The target is a putative transcriptional regulator from Hyella patelloides.

Target sequence: MTRKFMNKRKELGLTQRQVAEAVGVTVQTVSNWETGLYNPKLTLEQVDKLCQVLQSDIKEVKEMFVS

Starting antibody Fv, numbered sequentially along each chain: VH: QVQLQESGPGLVKPSETLSLTCTVSGGSISGRFDSWGWIRQPPGKGLEWIGSIFYTGITFYNPSLKSRVTISVDTSKNQFSLKMNSMTAADTAVYYCAREQPITPPGSGYPSSRAVDYWGQGTLVTVSS VL: QSALTQPPSVSGAPGQRVAISCTGSSANIGAGYGVHWYQQLPRTAPKLLIYGGNKRPSGVPDRFSGSQSGTSASLVITGLQPEDEADYFCQSQDGSLGASVFGTGTKVTVL

This is the structural model for those sequences.
Amino acid sequence: MTRKFMNKRKELGLTQRQVAEAVGVTVQTVSNWETGLYNPKLTLEQVDKLCQVLQSDIKEVKEMFVS
Amino acid sequence: QVQLQESGPGLVKPSETLSLTCTVSGGSISGRFDSWGWIRQPPGKGLEWIGSIFYTGITFYNPSLKSRVTISVDTSKNQFSLKMNSMTAADTAVYYCAREQPITPPGSGYPSSRAVDYWGQGTLVTVSS
Amino acid sequence: QSALTQPPSVSGAPGQRVAISCTGSSANIGAGYGVHWYQQLPRTAPKLLIYGGNKRPSGVPDRFSGSQSGTSASLVITGLQPEDEADYFCQSQDGSLGASVFGTGTKVTVL
């Protein structure tokens, strides 16, 4: 099962590193989000950056991590 | 048709800051999937990507330039801008603004890369002596 | 030091075929990132010529074609015309750098 987050990142033409740097997490953390190993556990500022880099509001972002 | 136009000074003194603005017409800077980029080309040489910005304000920078570059966007003016600190003679180049899009079909499992589908005409910036 | 390497120049007579290589690595082309090609005529801005490895934008003649495989890509010009004399750049994404990268550039000379 492919997580919607991974599809959105690829659709935007972003590398895992670009997302990681925008949010302030490691590349491995982004990889773990995509494989479903972990869900994001982020500060409010990091959530804001995640929404901005994914060009999505919080409701859309929440749906990207539903398994 | 989207059109991009660079504006700013053509001459910058060494150690000073370059400031360029790109005005977007024929389309909105606020489109999803679009990114807005700066690319430079020293005379007679190749292209170097400087960085890009989404309308949300998120920036992506060339790691080799990141410490002295700031890209910003003003959606109300349909513009985005480049500031580059500590200019030297090596920074003399034609500076292009650009629209970038992920052209690979979404949902294929294949990572997209962003292509430049519209280029500004370019503006020569000379760093004097 | 560029992440994508191209030959500095290639040449051909009118009507001939030339090919331009773009050699990358597992971090860029080898990771599946599509390769884009740009034509830059003298004293002009670059223009998108090929995108996604092999697609042509509207208005680009079919004598231009692209391919990519493994860690490399290729641009082929058949039926070479005098107006094809230009610089050609490949471009991709590099996952290790988190950056867009351009090739070193190739000057095509029409003999």

Every structure and binding verdict here comes from computation rather than experiment.

The first variant combines heavy-chain F33R (CDR-H1) and I58Q (CDR-H2) with light-chain S96W (CDR-L3). F33 packs against target E11 and L12, I58 against A22, Q52 and V53, and S96's backbone hydrogen-bonds to R17. These substitutions presumably make the binder far inferior to the parent sequence. R33 forms a salt bridge with E11 but leaves L12, Q58 loses A22, and W96 keeps the backbone bond. Trading hydrophobic packing for polar groups is the likely cost.

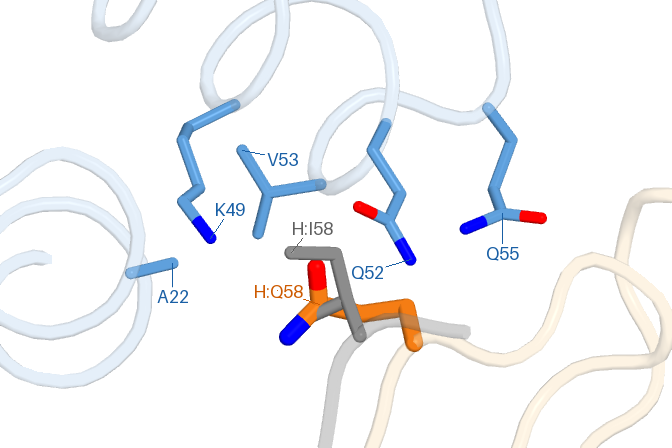
Heavy-chain I58Q near target A22, Q52 and V53, with the old side chain gray, the new orange and the target blue. Only one of the repeated predictions is pictured each time, with dashes for its possible hydrogen bonds; the text goes by what most predictions agree on, which may be fewer bonds.

Heavy-chain S112I (CDR-H3) comes with light-chain Q93T (CDR-L3). S112 shares a backbone hydrogen bond with target K10, while Q93 bonds to G13 and Q18 and rests on T15. Predicted binding is about unchanged, so the parent stays. I112 packs against G13 and T93 only grazes T15, suggesting that the lost bonds are dispensable or compensated.

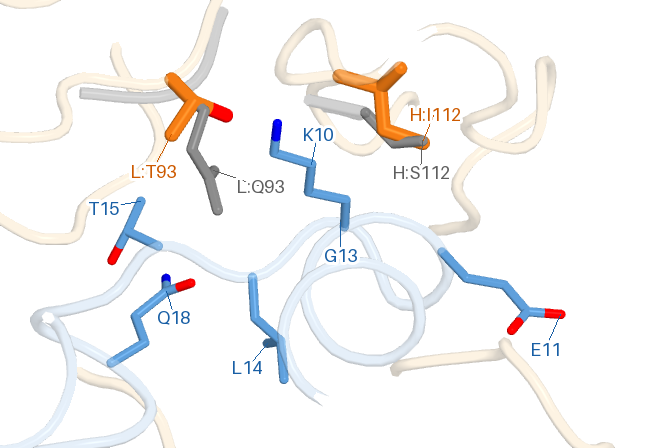
Heavy-chain S112I and light-chain Q93T near target K10, G13 and T15.

Heavy-chain P102I (CDR-H3) and light-chain G98N (CDR-L3) replace a proline lying against target E11 and L12 and a glycine whose backbone bonds to Q18. Modelled engagement drops sharply. I102 retains only L12, N98 turns to T15 and R17, and light-chain Y33 and Q93 lose contacts. A side chain at 98 may crowd its neighbors.

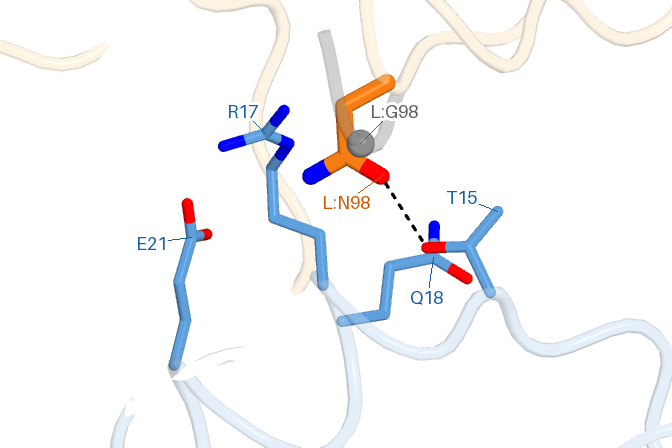
Light-chain G98N near target T15, R17 and Q18.

Heavy-chain F54L, I58L and F60Y rework CDR-H2, where these residues together cover target L14, Q18, A22, Q52, V53 and Q55. Computationally, the variant compares very unfavorably with the parent. No reliable pose emerges, so this largely hydrophobic patch may demand exact shapes.

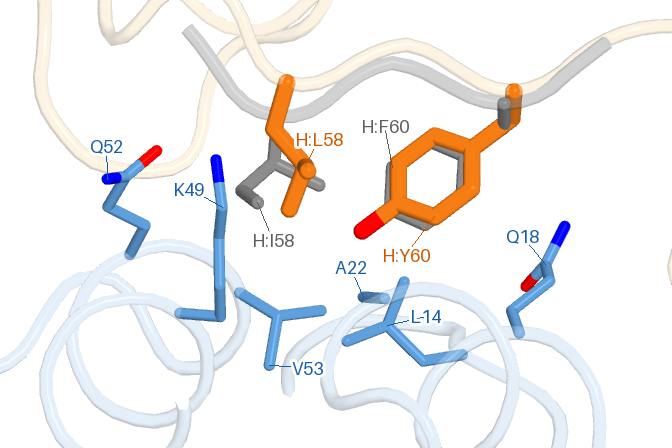
Heavy-chain I58L and F60Y near target L14, A22 and V53.

Heavy-chain R32P (CDR-H1) accompanies heavy-chain F54K. R32 pairs with target E60 and bonds to Q55's backbone, despite the nearby positive K8; F54 covers L14, V53 and Q55. The binder is expected to be far weaker. Its placement is uncertain, but losing a salt bridge and putting charge on a hydrophobic patch could both hurt.

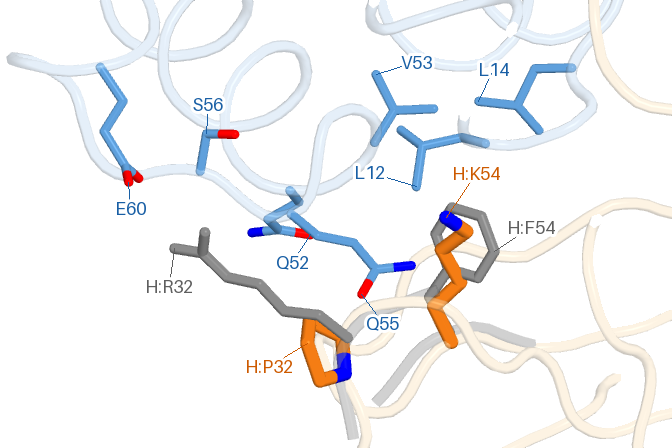
Heavy-chain F54K and R32P, overlaid on the earlier pose, near target L14, V53 and E60.

Heavy-chain R114V (CDR-H3) removes a hydrogen bond to target L12's backbone, while light-chain Q93T again removes those to G13 and Q18. The binding prediction improves, and this becomes the parent sequence. V114 brushes L12 and G13, and T93 brushes T15. The contacts don't explain the gain, though shorter side chains may fit this target loop more easily.

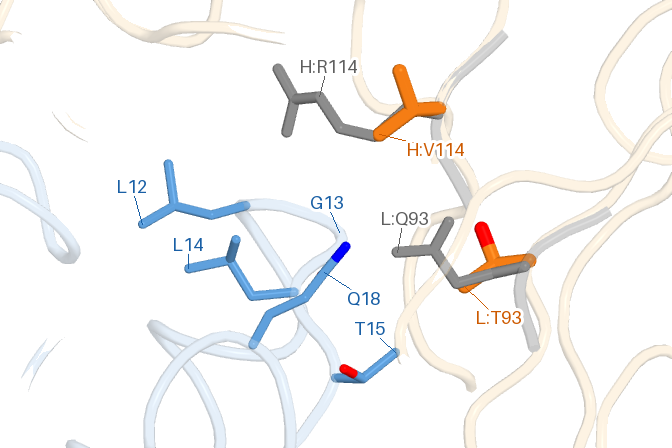
Light-chain Q93T and heavy-chain R114V near target L12, G13 and T15.

Next come heavy-chain T56S (CDR-H2) and P111R (CDR-H3), plus light-chain G95S (CDR-L3). T56 packs and bonds with target Q52, P111 rests on K10, and G95 skims T15 and R17. Computed engagement is greatly reduced. The pose shifts: S56 bonds to K49 and Q52, and R111 pairs with E11. Heavy-chain F33 loses E11 and L12, which probably outweighs those additions.

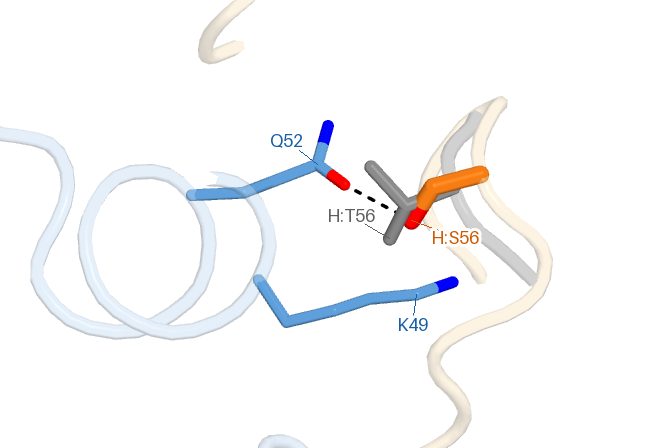
Heavy-chain T56S near target K49 and Q52, with the old binder overlaid on the new pose.

Heavy-chain F33W enlarges the ring on target E11 and L12, and light-chain G98Y replaces the glycine bonded to Q18. In the model, this variant binds much less favorably than the parent. It docks differently, with W33 on Q55 and S56 and Y98 on L14 and V53. The original arrangement may lack room for one or both rings.

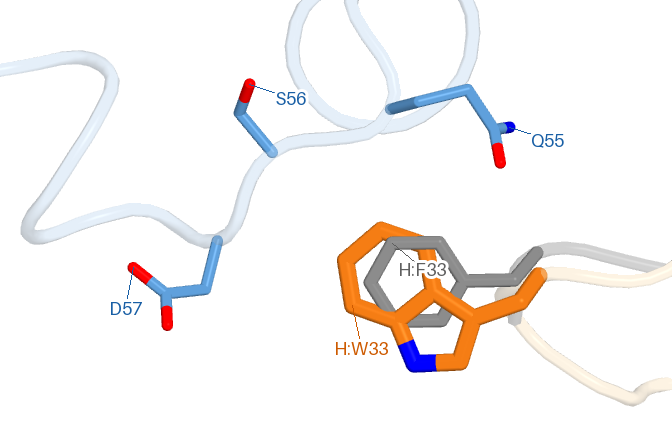
Heavy-chain F33W near target Q55 and S56, with the old binder overlaid on the new pose.

Heavy-chain R32P returns with light-chain T93D, replacing target E60's salt-bridge partner and a threonine that grazes T15. The pair presumably leaves the binder far inferior. No dependable pose results, as with the earlier R32P variant, which casts suspicion on the proline without clearing the aspartate.

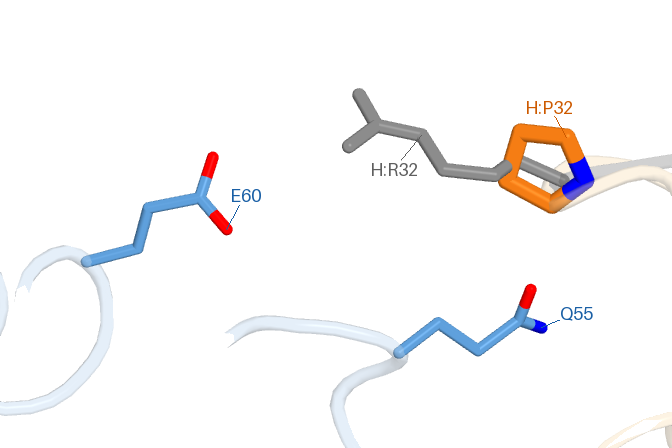
Heavy-chain R32P, overlaid on the earlier pose, near target Q55 and E60.

Heavy-chain F33Y and P102K alter two residues packed against target L12, while light-chain G98N changes Q18's partner. Predicted binding weakens severely, and the model cannot settle on a pose. A hydroxyl and a charge may be unwelcome beside the leucine, though G98N could also be responsible.

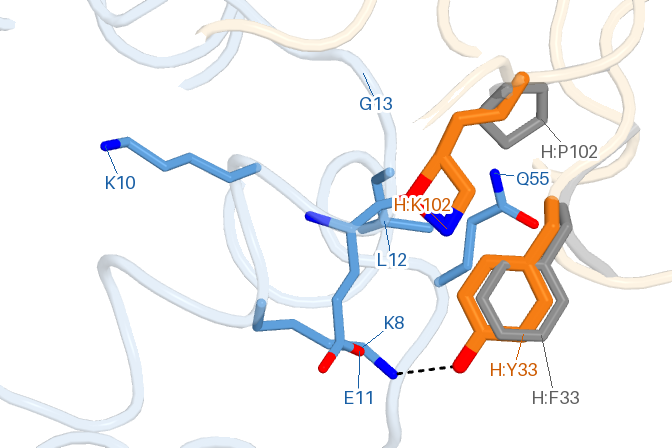
Heavy-chain F33Y and P102K near target E11 and L12.

Light-chain G34P (CDR-L1) changes a residue with no steady target contact, and light-chain S96V changes one whose backbone bonds to target R17. Modelled engagement improves, and both substitutions carry forward. The contacts at both positions stay the same and offer no explanation. Proline and branched valine might steady their loops.

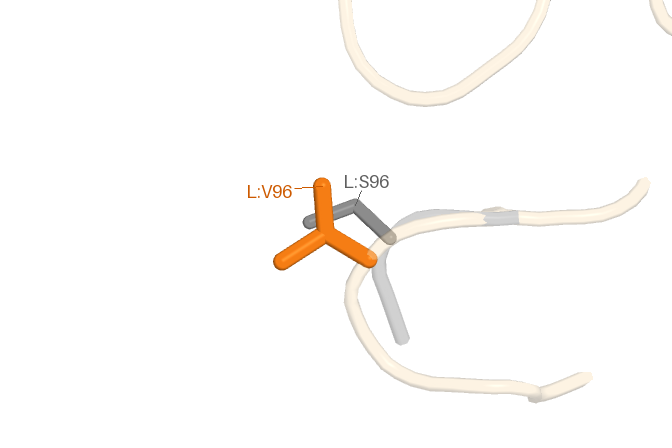
Light-chain S96V, with no target residue close enough to draw.

Heavy-chain D34S (CDR-H1) joins heavy-chain Y110W and P111E (CDR-H3). D34 grazes target Q55, Y110's backbone bonds to K10, and P111 now has no steady contact. Computationally, this variant binds more favorably and becomes the parent sequence. S34 and W110 keep their predecessors' contacts, while E111 gains a salt bridge with R9. An acid plausibly suits this basic helix end, although its contribution isn't isolated.

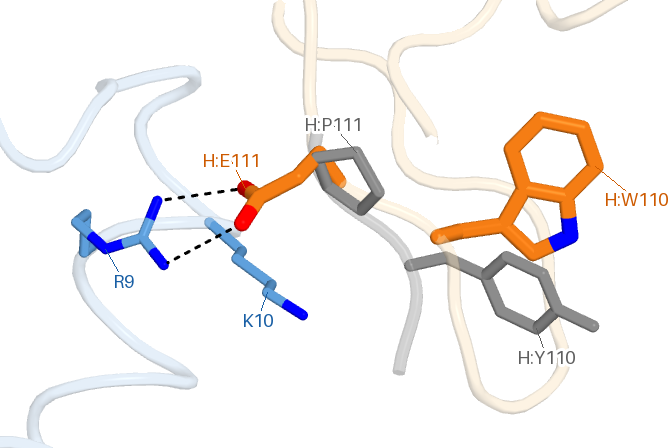
Heavy-chain Y110W and P111E near target R9 and K10.

Heavy-chain Y55H (CDR-H2) shrinks a ring resting on target Q55, and light-chain G98S adds a small side chain at the Q18 contact. The binder is expected to be far inferior. H55 hardly reaches Q55, and heavy-chain F54 and I58 lose some packing. S98 swaps Q18 for T15 and R17, as asparagine did, hinting that this position needs glycine.

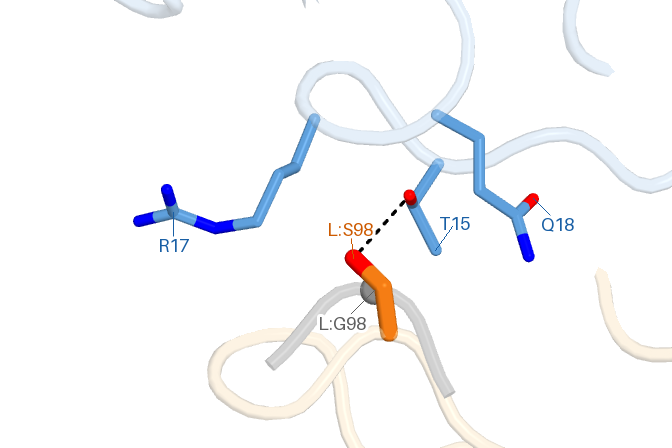
Light-chain G98S near target T15, R17 and Q18.

Heavy-chain W110L and E111R, with light-chain T93S, alter the residues meeting target K10, R9 and, faintly, T15. The binding prediction is much weaker, with no trustworthy pose. Repulsion between the new arginine and R9 is a plausible contributor.

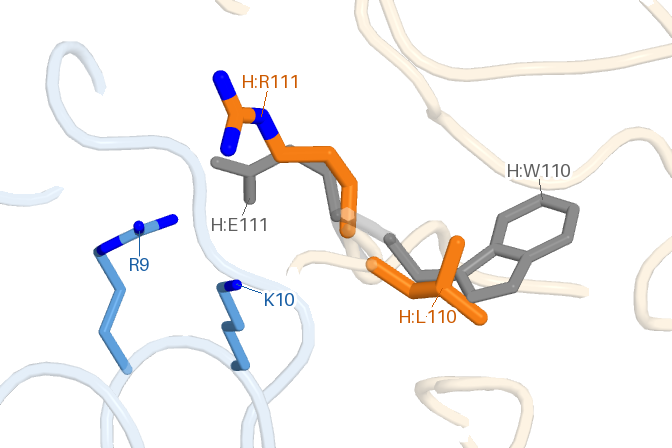
Heavy-chain E111R and W110L, overlaid on the earlier pose, near target R9 and K10.

Heavy-chain S30T (CDR-H1) and S112I come with light-chain V96S. S30 has no steady contact, S112 packs and bonds with target K10, and V96's backbone bonds to R17. Computed engagement falls steeply. I112 packs against K10 and G13, but the hydrogen bonds to K10 from heavy-chain positions 104, 110 and 112 vanish. Isoleucine was tolerated earlier, so the remodelled loop may depend more on serine, or undoing V96 may matter.

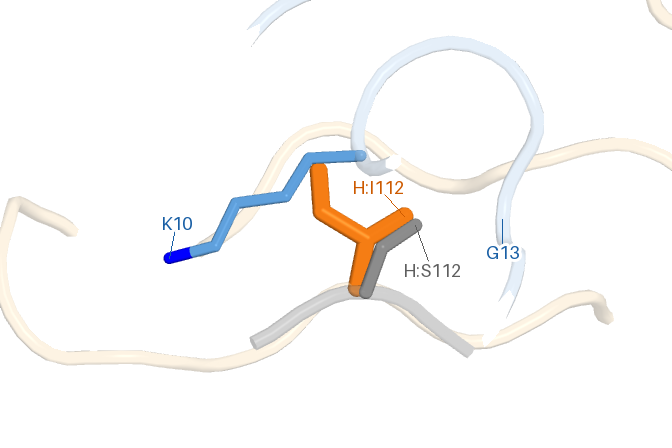
Heavy-chain S112I near target K10 and G13.

Heavy-chain E111A removes the charge paired with target R9, and light-chain Y33H (CDR-L1) replaces a ring lying on T15. The model has this variant binding far less favorably. A111 rests on E11, H33 only skims the stretch from K10 to G13, and heavy-chain W110 and S112 release K10. Losing the salt bridge may loosen CDR-H3, though the histidine could share the blame.

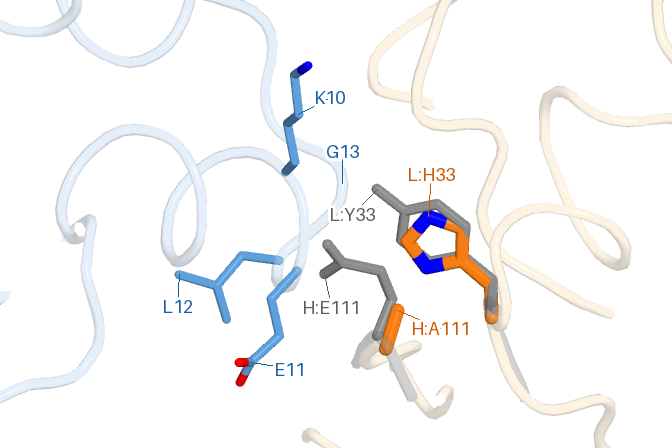
Light-chain Y33H and heavy-chain E111A near target K10 to G13, with the old binder overlaid on the new pose.

The best design carries heavy-chain D34S, Y110W, P111E and R114V, and light-chain G34P, Q93T and S96V. It is predicted to bind far better than the start, with a confidently modelled interface.

Final sequence: VH: QVQLQESGPGLVKPSETLSLTCTVSGGSISGRFSSWGWIRQPPGKGLEWIGSIFYTGITFYNPSLKSRVTISVDTSKNQFSLKMNSMTAADTAVYYCAREQPITPPGSGWESSVAVDYWGQGTLVTVSS VL: QSALTQPPSVSGAPGQRVAISCTGSSANIGAGYPVHWYQQLPRTAPKLLIYGGNKRPSGVPDRFSGSQSGTSASLVITGLQPEDEADYFCQSTDGVLGASVFGTGTKVTVL

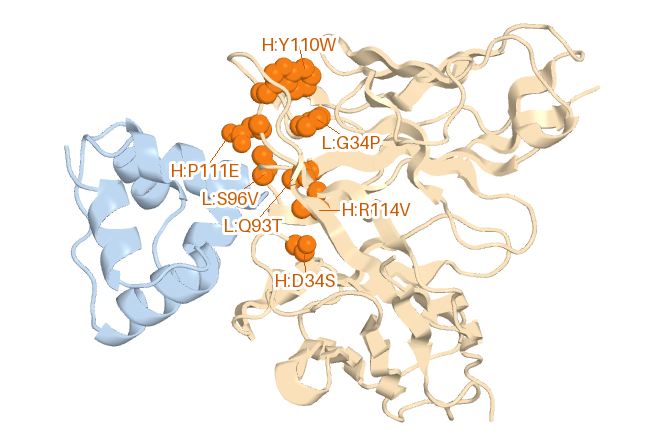
The final complex, target pale blue and binder pale orange, with changed side chains as orange spheres.

Substitutions were always tested in groups, so single-position preferences are inferences. The predictions favor a closely fitted hydrophobic center: heavy-chain F33 and P102 on target L12, and heavy-chain F54, I58 and F60 across L14, A22 and V53. Beside them, heavy-chain Y55 and T56 cover target Q55 and Q52, and light-chain Y33 covers T15.

At the edges, they favor complementary charges, with heavy-chain R32 facing target E60 and heavy-chain E111 facing R9. Heavy-chain T104, W110 and S112 supply hydrogen bonds to target K10, while the backbones of light-chain V96 and G98 hold R17 and Q18. Compact residues appear to suit heavy-chain 114 and light-chain 93. The changes to avoid are added polarity or altered shape in the hydrophobic center, proline at heavy-chain 32, positive charge at heavy-chain 111, and a side chain at light-chain 98.